# Mutating a nanobody against an S4 domain-containing protein

Our target is an RNA-binding S4 domain-containing protein from Aestuariivirga.

Here is the target sequence: MDKWLVYARFVKHRSTATELVENGLVRLNSQRITKPAHALKPGDILTLNLPREVRVIRVLGEAEKRGPATQAQQLYEDLAPQPSHASAPENLGA

And here is the starting nanobody, numbered straight along the chain: DVQLQESGGGLVQAGGSLRLSCAASGSILDLNLMGWWRQAPGKEREFVARIAIFGISQLADSVKGRFTISIDSAENTLALQMNRLKPEDTAVYYCFAVDRTQYWGQGTQVTVSS

Predicted structure:
């Protein structure tokens, strides 16, 4: 999970992803998960409590590295109504 | 399938307050996200506020400091407390919810007179 959050560009650093999960700020299929290494699979639904926004996403795929934003967007689908048109992979102010 | 019903809309003078409620047909605790959007006549629907279940809330910049979003698990409702209302807040307010799909209420009218 923690690496995936970095590769999908929700956070910049793995340590930030680890803290997010360990602090109970991530829910997987409506259940709070606290283990950063928890496995993800396509079809899983994540609720992410980020510093400036909340995201609800469906996992679409995996990656082996943190690529450009366009590749990161292929890893997930936004499930919530979007606040604006500028919904490239979100600002990862972490 | 989740059904949402808004209540608490009405007419209020500028500077006044209103509290909107949104009742859900199933347990709110089984959802991922709830929130509010609004639509004024002749305008596109605009984000107001959202809250992750057991998580953080997010408000639009135009309502920060005036509106508060909350979940009342005992009443199984989503609430929007609207303070210091302005004529620009006049709109139909829609409740939404997300589990694996999006659900929308029918809306409640809020009218703020000057």

Every structure you will meet is a prediction, and every verdict on binding is computed from those structures rather than measured.

## N32A, A52W and Q102I

Let's begin with a triple mutant. In the binder's CDR1, Asn32 hydrogen-bonds to target Ser30 and Thr47 and rests against Val56. Ala52 in CDR2 touches target Val54, while Gln102 in CDR3 bonds to the backbone of target Leu79 and lies against Pro81.

For this mutant, binding probably deteriorates sharply, and no reliable complex emerges. Lost hydrogen bonds or the bulk of tryptophan could be responsible, but we cannot separate them.

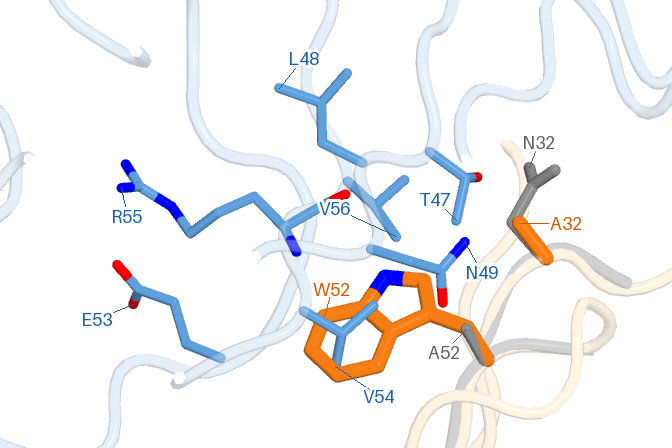
A52W and N32A, overlaid on the parent's pose near target Thr47, Val54 and Val56, with old side chains gray, new ones orange and target residues blue. Each close-up shows one of several predicted models, with close polar atoms joined by dashes; the discussion ignores those that don't recur across predictions.

## F54Y, I56R and D99M

In CDR2, Phe54 leans on target Arg27. Ile56 contacts target Asn49 and Glu53, and its backbone bonds to Asn49. Asp99, in CDR3, only grazes target Ile45 and Leu79.

Together, these mutations are predicted to enhance affinity, so this mutant becomes the parent sequence. Tyr54 stays on Arg27, Met99 remains peripheral, and binder Arg50 loses its packing against target Val54. Arg56 keeps the backbone bond, lies against target Leu25 and Asn49, and adds side-chain hydrogen bonds to the backbones of Asn49 and Leu50. That is an attractive explanation, though this mutant alone cannot assign the credit.

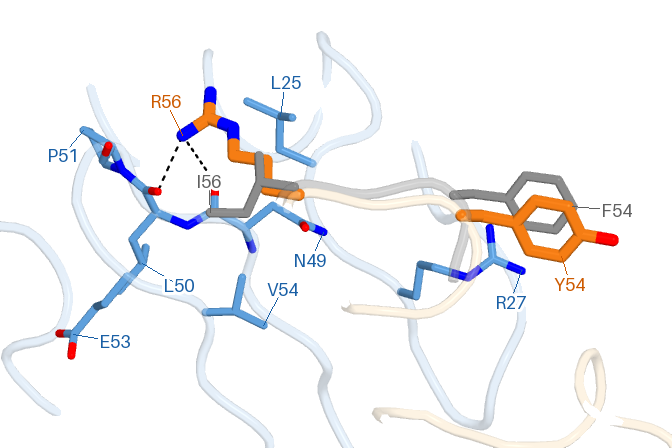
I56R and F54Y beside target Leu25, Arg27, Asn49 and Leu50.

## F96Y, R100L and Q102I

Now to CDR3. Phe96 and Gln102 both touch target Pro81, and Gln102 has its bond to Leu79. Arg100 lies against target Ile45 and bonds through its backbone to target Arg58, bringing like charges close.

Built from the parent sequence, this is predicted to be a far weaker binder, with no dependable pose. Any relief from charge repulsion appears insufficient. Isoleucine cannot make glutamine's side-chain bond, but that is only one suspect.

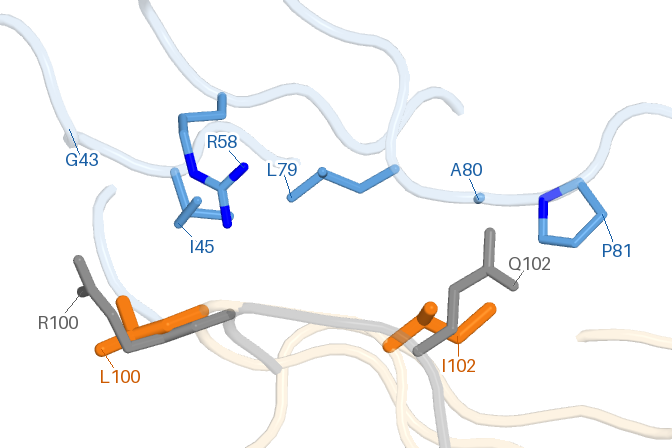
R100L and Q102I with target Ile45, Arg58, Leu79 and Pro81.

## Y54F

What happens if we remove the hydroxyl from binder Tyr54, which sits against target Arg27?

Y54F is predicted to be binding-neutral, and we keep tyrosine. Phenylalanine makes the same contact, while binder Arg50 picks up a hydrogen bond to the backbone of target Pro81. The ring seems sufficient here, which suggests the earlier gain came from I56R, D99M or both.

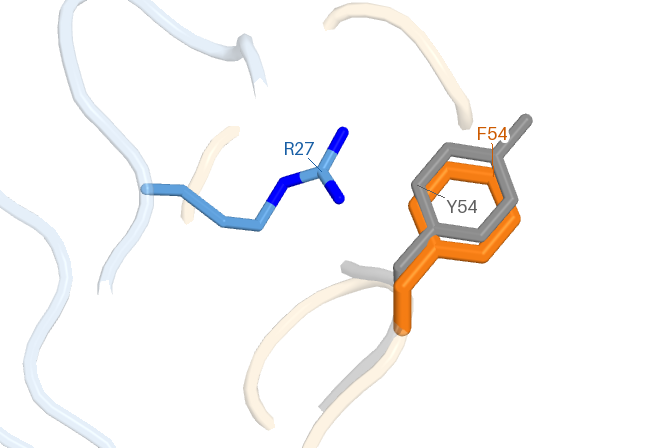
Y54F next to target Arg27.

## L33P

Leu33, in CDR1, makes a hydrophobic contact with target Val56. We replace it with proline.

The computed verdict is a large loss, and the mutant cannot be placed with confidence. Proline is shorter, lacks a backbone NH and restricts the chain, so it may disturb both the contact and the shape of CDR1.

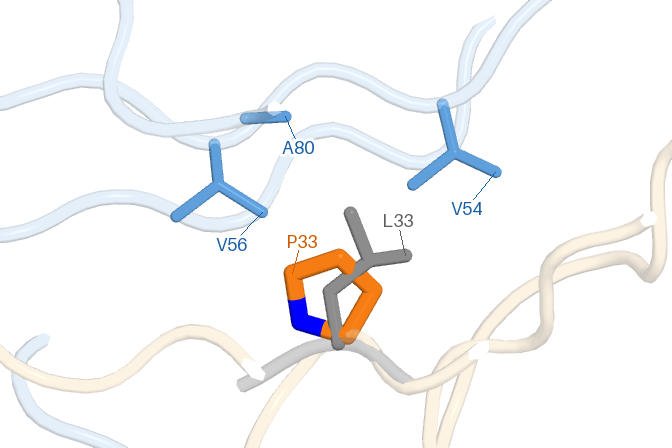
L33P, overlaid on the parent's pose, near target Val54, Val56 and Ala80.

## R56P

Next, proline goes into binder position 56. The arginine there touches target Leu25 and Asn49, bonding to Asn49 through its backbone and to Asn49 and Leu50 through its side chain.

After R56P, we expect much lower affinity than the parent sequence has. No convincing pose forms. Proline can donate a hydrogen bond from neither backbone nor side chain, which probably removes this anchor.

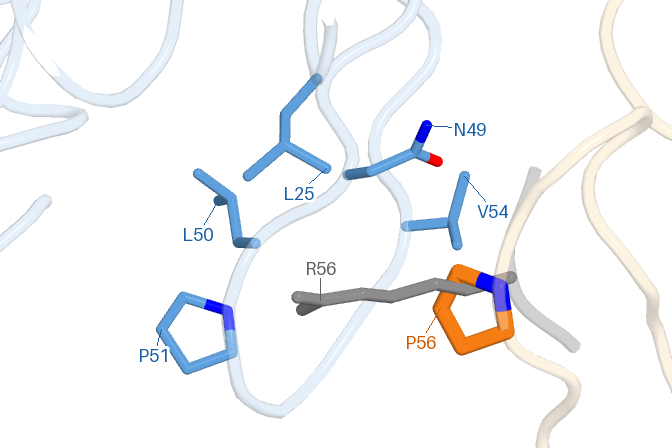
R56P among target Leu25, Asn49 and Leu50.

## R56K

Lysine keeps the positive charge of that same arginine, with its contacts to target Leu25, Asn49 and Leu50.

For R56K, binding probably deteriorates. Lys56 retains the packing and backbone bond at Asn49 and still reaches the Leu50 backbone, but it loses Leu25 and the side-chain bond to Asn49. Charge alone seems insufficient; arginine's broad, flat tip likely offers more surface and more ways to bond.

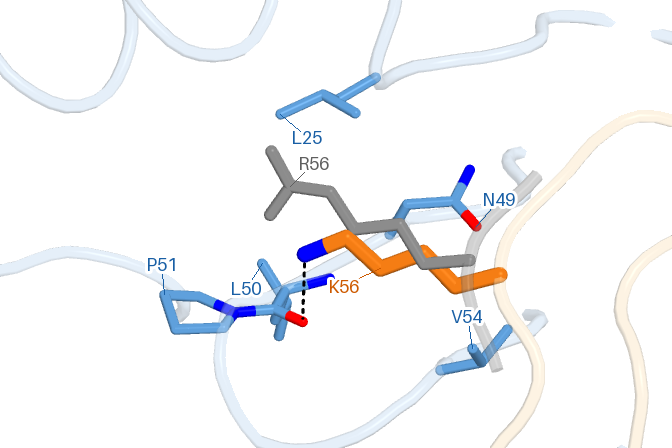
R56K among target Leu25, Asn49 and Leu50.

## A52L

Binder Ala52 places just a methyl group against target Val54. Here we enlarge it to leucine.

In the modelled complex, this mutation reduces affinity greatly. Yet Leu52 touches more of the target, reaching Thr47 and Asn49 as well as Val54. Notice its neighbor, though: binder Arg56 trades its bond to the Asn49 backbone for one to target Pro51. I read this as crowding, which would also fit the earlier mutant carrying tryptophan here.

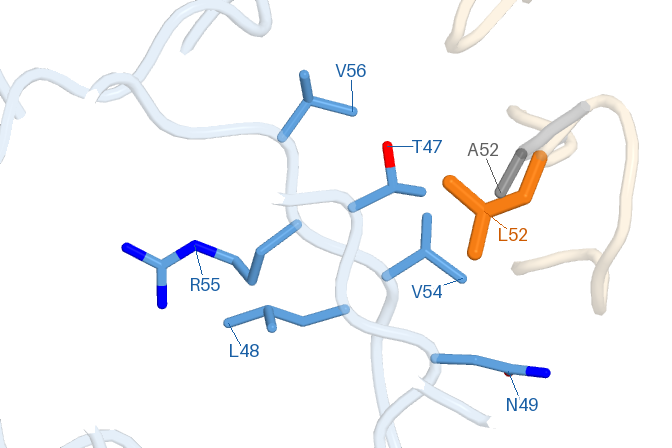
A52L facing target Thr47, Asn49 and Val54.

## N32T

We return to binder Asn32, which in the parent sequence hydrogen-bonds to target Ser30 and touches Val56. Threonine is also small and polar.

N32T is predicted to be much the weaker binder, without a trustworthy pose. Threonine is shorter and branches near the backbone, so it probably cannot put a bonding group where asparagine's amide sits.

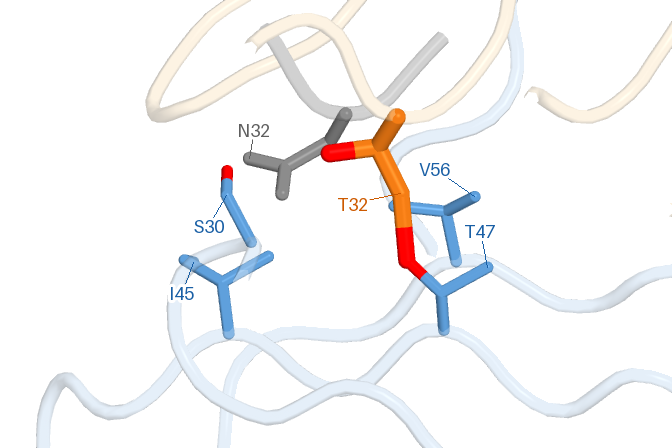
N32T near target Ser30, Thr47 and Val56.

## D30T, L33I and R100W

Binder Asp30 makes a backbone hydrogen bond to target Ser30, and Leu33 contacts target Val56. Arg100 sits against target Ile45, with its backbone bonded to Arg58.

This combination is a large predicted loss for binding, and it yields no reliable complex. New branching in CDR1 or a bulky ring in CDR3 might be the trouble, but we cannot tell which.

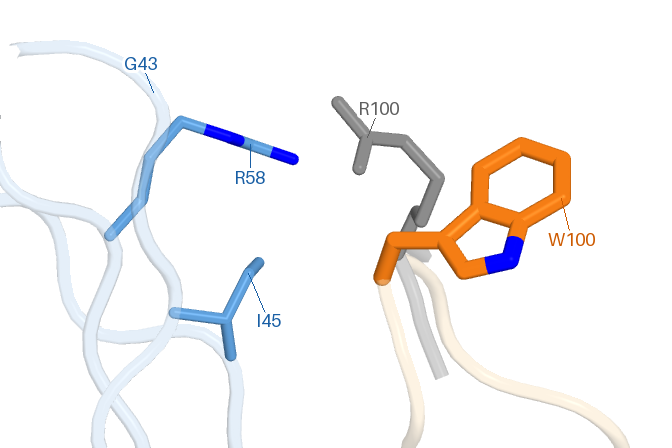
R100W beside target Ile45 and Arg58.

## G55Y, R56Y and F96L

Binder Gly55 just brushes target Asn49, next to Arg56 and its contacts with Leu25, Asn49 and Leu50. Over in CDR3, Phe96 rests on target Pro81.

The modelled verdict is a heavy loss, with the pose unresolved. The mutant gives up glycine's flexibility, arginine's hydrogen-bonding tip and a ring against proline, and any of these could matter.

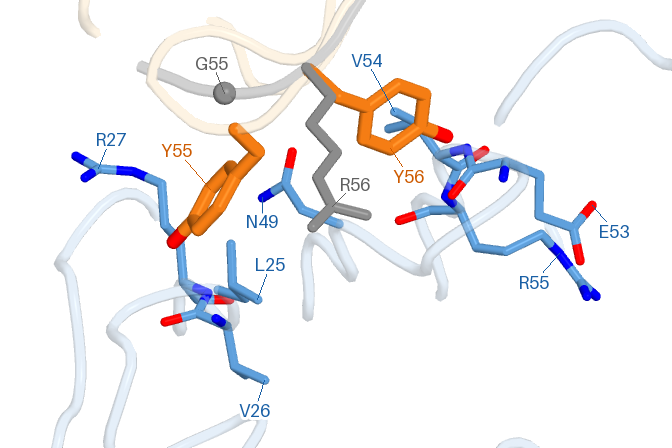
R56Y and G55Y, overlaid on the parent's pose, near target Leu25, Arg27 and Asn49.

## M99L

Binder Met99 sits at the edge of the interface, in only glancing contact with target Ile45 and Leu79. We swap it for leucine.

After M99L, the binder is expected to gain affinity, and this becomes our parent sequence. Leu99 grazes the same residues, along with target Ser30. Those faint contacts do not explain the gain; perhaps a less flexible side chain helps settle CDR3.

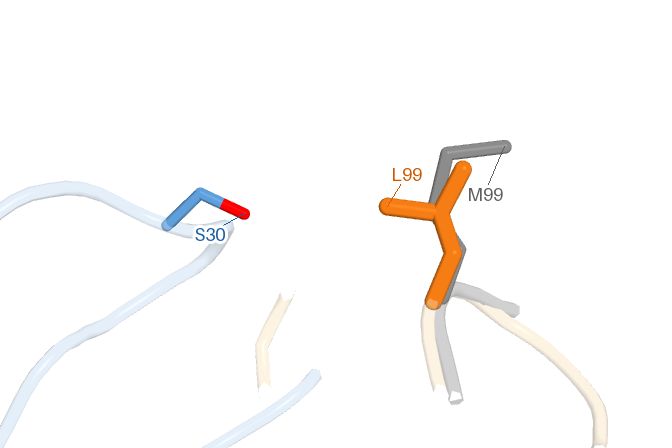
M99L with target Ser30.

## D30R

In the current parent sequence, binder Asp30 makes only marginal contact with target Ser30. This mutation reverses its charge.

For D30R, binding probably improves, and we carry it forward. Arg30 bonds to Ser30 through its backbone, but most changes are elsewhere. Binder Phe47 now touches target Ala86, Arg56 reaches target Pro89, and Ser57 pairs backbone to backbone with target Glu90. Meanwhile, binder Leu33 and Trp37 lose contact with target Val54 and Pro83, respectively.

The gain may come from closer engagement of the target's C-terminal stretch, although the contacts do not show how Arg30 would bring that about.

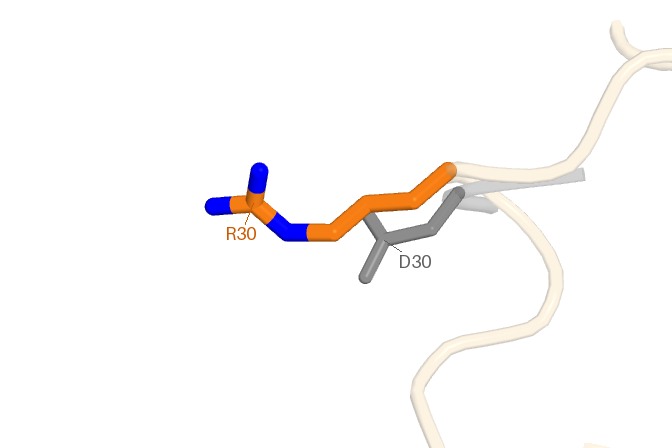
D30R, with no target residue close enough to be drawn.

## R56Y, S57E and Q102F

Binder Arg56 now bonds to target Asn49 and Leu50 and also lies against Pro89, Asn91 and Leu92. Ser57 pairs with the backbone of target Glu90, and Gln102 holds target Leu79 and Pro81.

These mutations are predicted to reduce affinity severely, leaving no credible pose. Glu57 could repel Glu90, and the aromatic replacements cannot reproduce the bonding of arginine and glutamine. Their individual effects remain unknown.

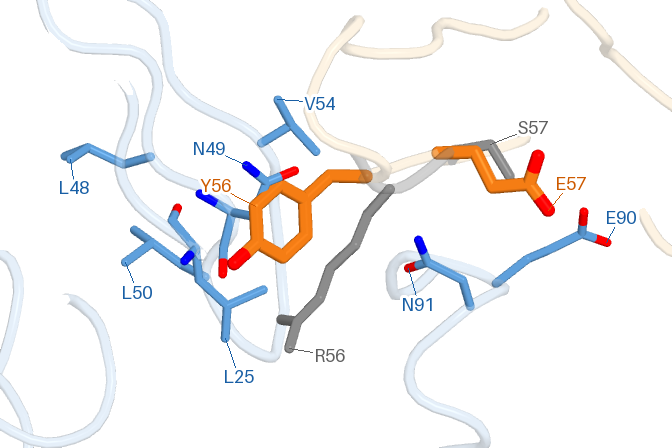
R56Y and S57E, overlaid on the parent's pose, near target Asn49, Leu50, Glu90 and Asn91.

## L31Y

Leu31 in CDR1 scarcely reaches target Ser30. Here it becomes the larger tyrosine.

Compared with the parent sequence, L31Y is predicted to bind far more weakly. Tyr31 finds no consistent partner on the target. Binder Arg56 gains a bond to the target's Pro51 backbone, but the recently acquired contacts with Ala86, Pro89 and Glu90 disappear. Leucine may support the loop's shape, so that replacing it has distant effects.

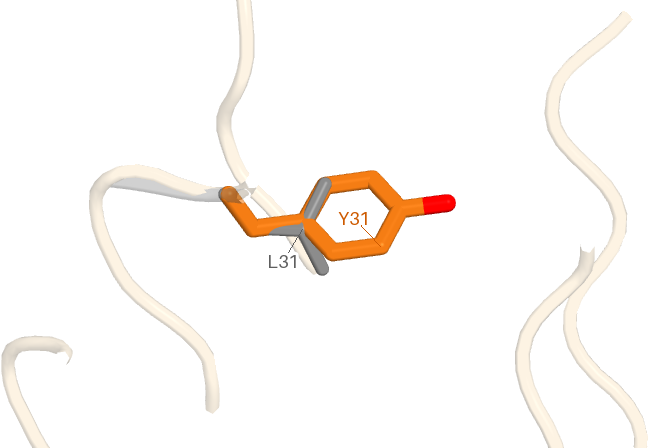
L31Y, with no target residue near enough to be shown.

## A52W, R56G and L59V

These mutations all fall in CDR2. Ala52 touches target Val54, Arg56 spans target Asn49, Leu50 and the region around Pro89, and Leu59 bonds through its backbone to target Ser87.

This mutant is a large loss for predicted binding, and its placement is uncertain. That fits the single mutants with a larger residue at 52 or without arginine at 56, but tells us nothing separate about Val59.

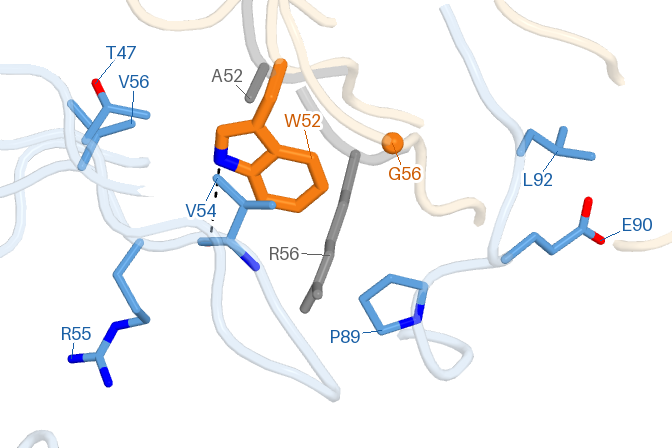
R56G and A52W near target Thr47, Val54, Pro89 and Leu92.

## What this target wants from a binder

The best design carries D30R, F54Y, I56R and D99L. It is predicted to bind far better than the start, with moderate confidence in its interface.

Here is its sequence: DVQLQESGGGLVQAGGSLRLSCAASGSILRLNLMGWWRQAPGKEREFVARIAIYGRSQLADSVKGRFTISIDSAENTLALQMNRLKPEDTAVYYCFAVLRTQYWGQGTQVTVSS

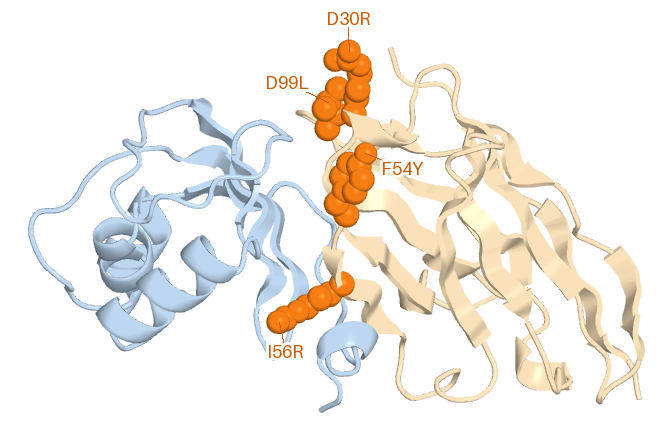
The whole final complex, with the target pale blue, the binder pale orange and side chains that differ from the start as orange spheres.

So what do the predictions favor? On the target's strands, they favor precise fit: binder Asn32 bonding to Ser30 and Thr47, Leu33 against Val56, and a small Ala52 against Val54. They favor arginine over lysine at binder position 56, beside target Asn49 and Leu50, and accept either phenylalanine or tyrosine at 54, against target Arg27.

Along the target's C-terminal stretch, the modelled binder gathers Trp37, Phe47, Phe96 and Trp104 around Pro81 and Pro83, bonds Gln102 to Leu79, and uses the backbones of Ser57, Leu59 and Asp61 to hold Glu90, Ser87 and His85. These contacts, like that of binder Arg100 with target Ile45 and Arg58, were never tested singly, so keeping them is a cautious choice.

At the binder's margins, the predictions favor Arg30, Leu31 and Leu99, even though their side chains hardly meet the target. They argue against proline at 33 or 56, threonine at 32, and extra bulk at 31 or 52, where touching more of the target is no guarantee of a better fit.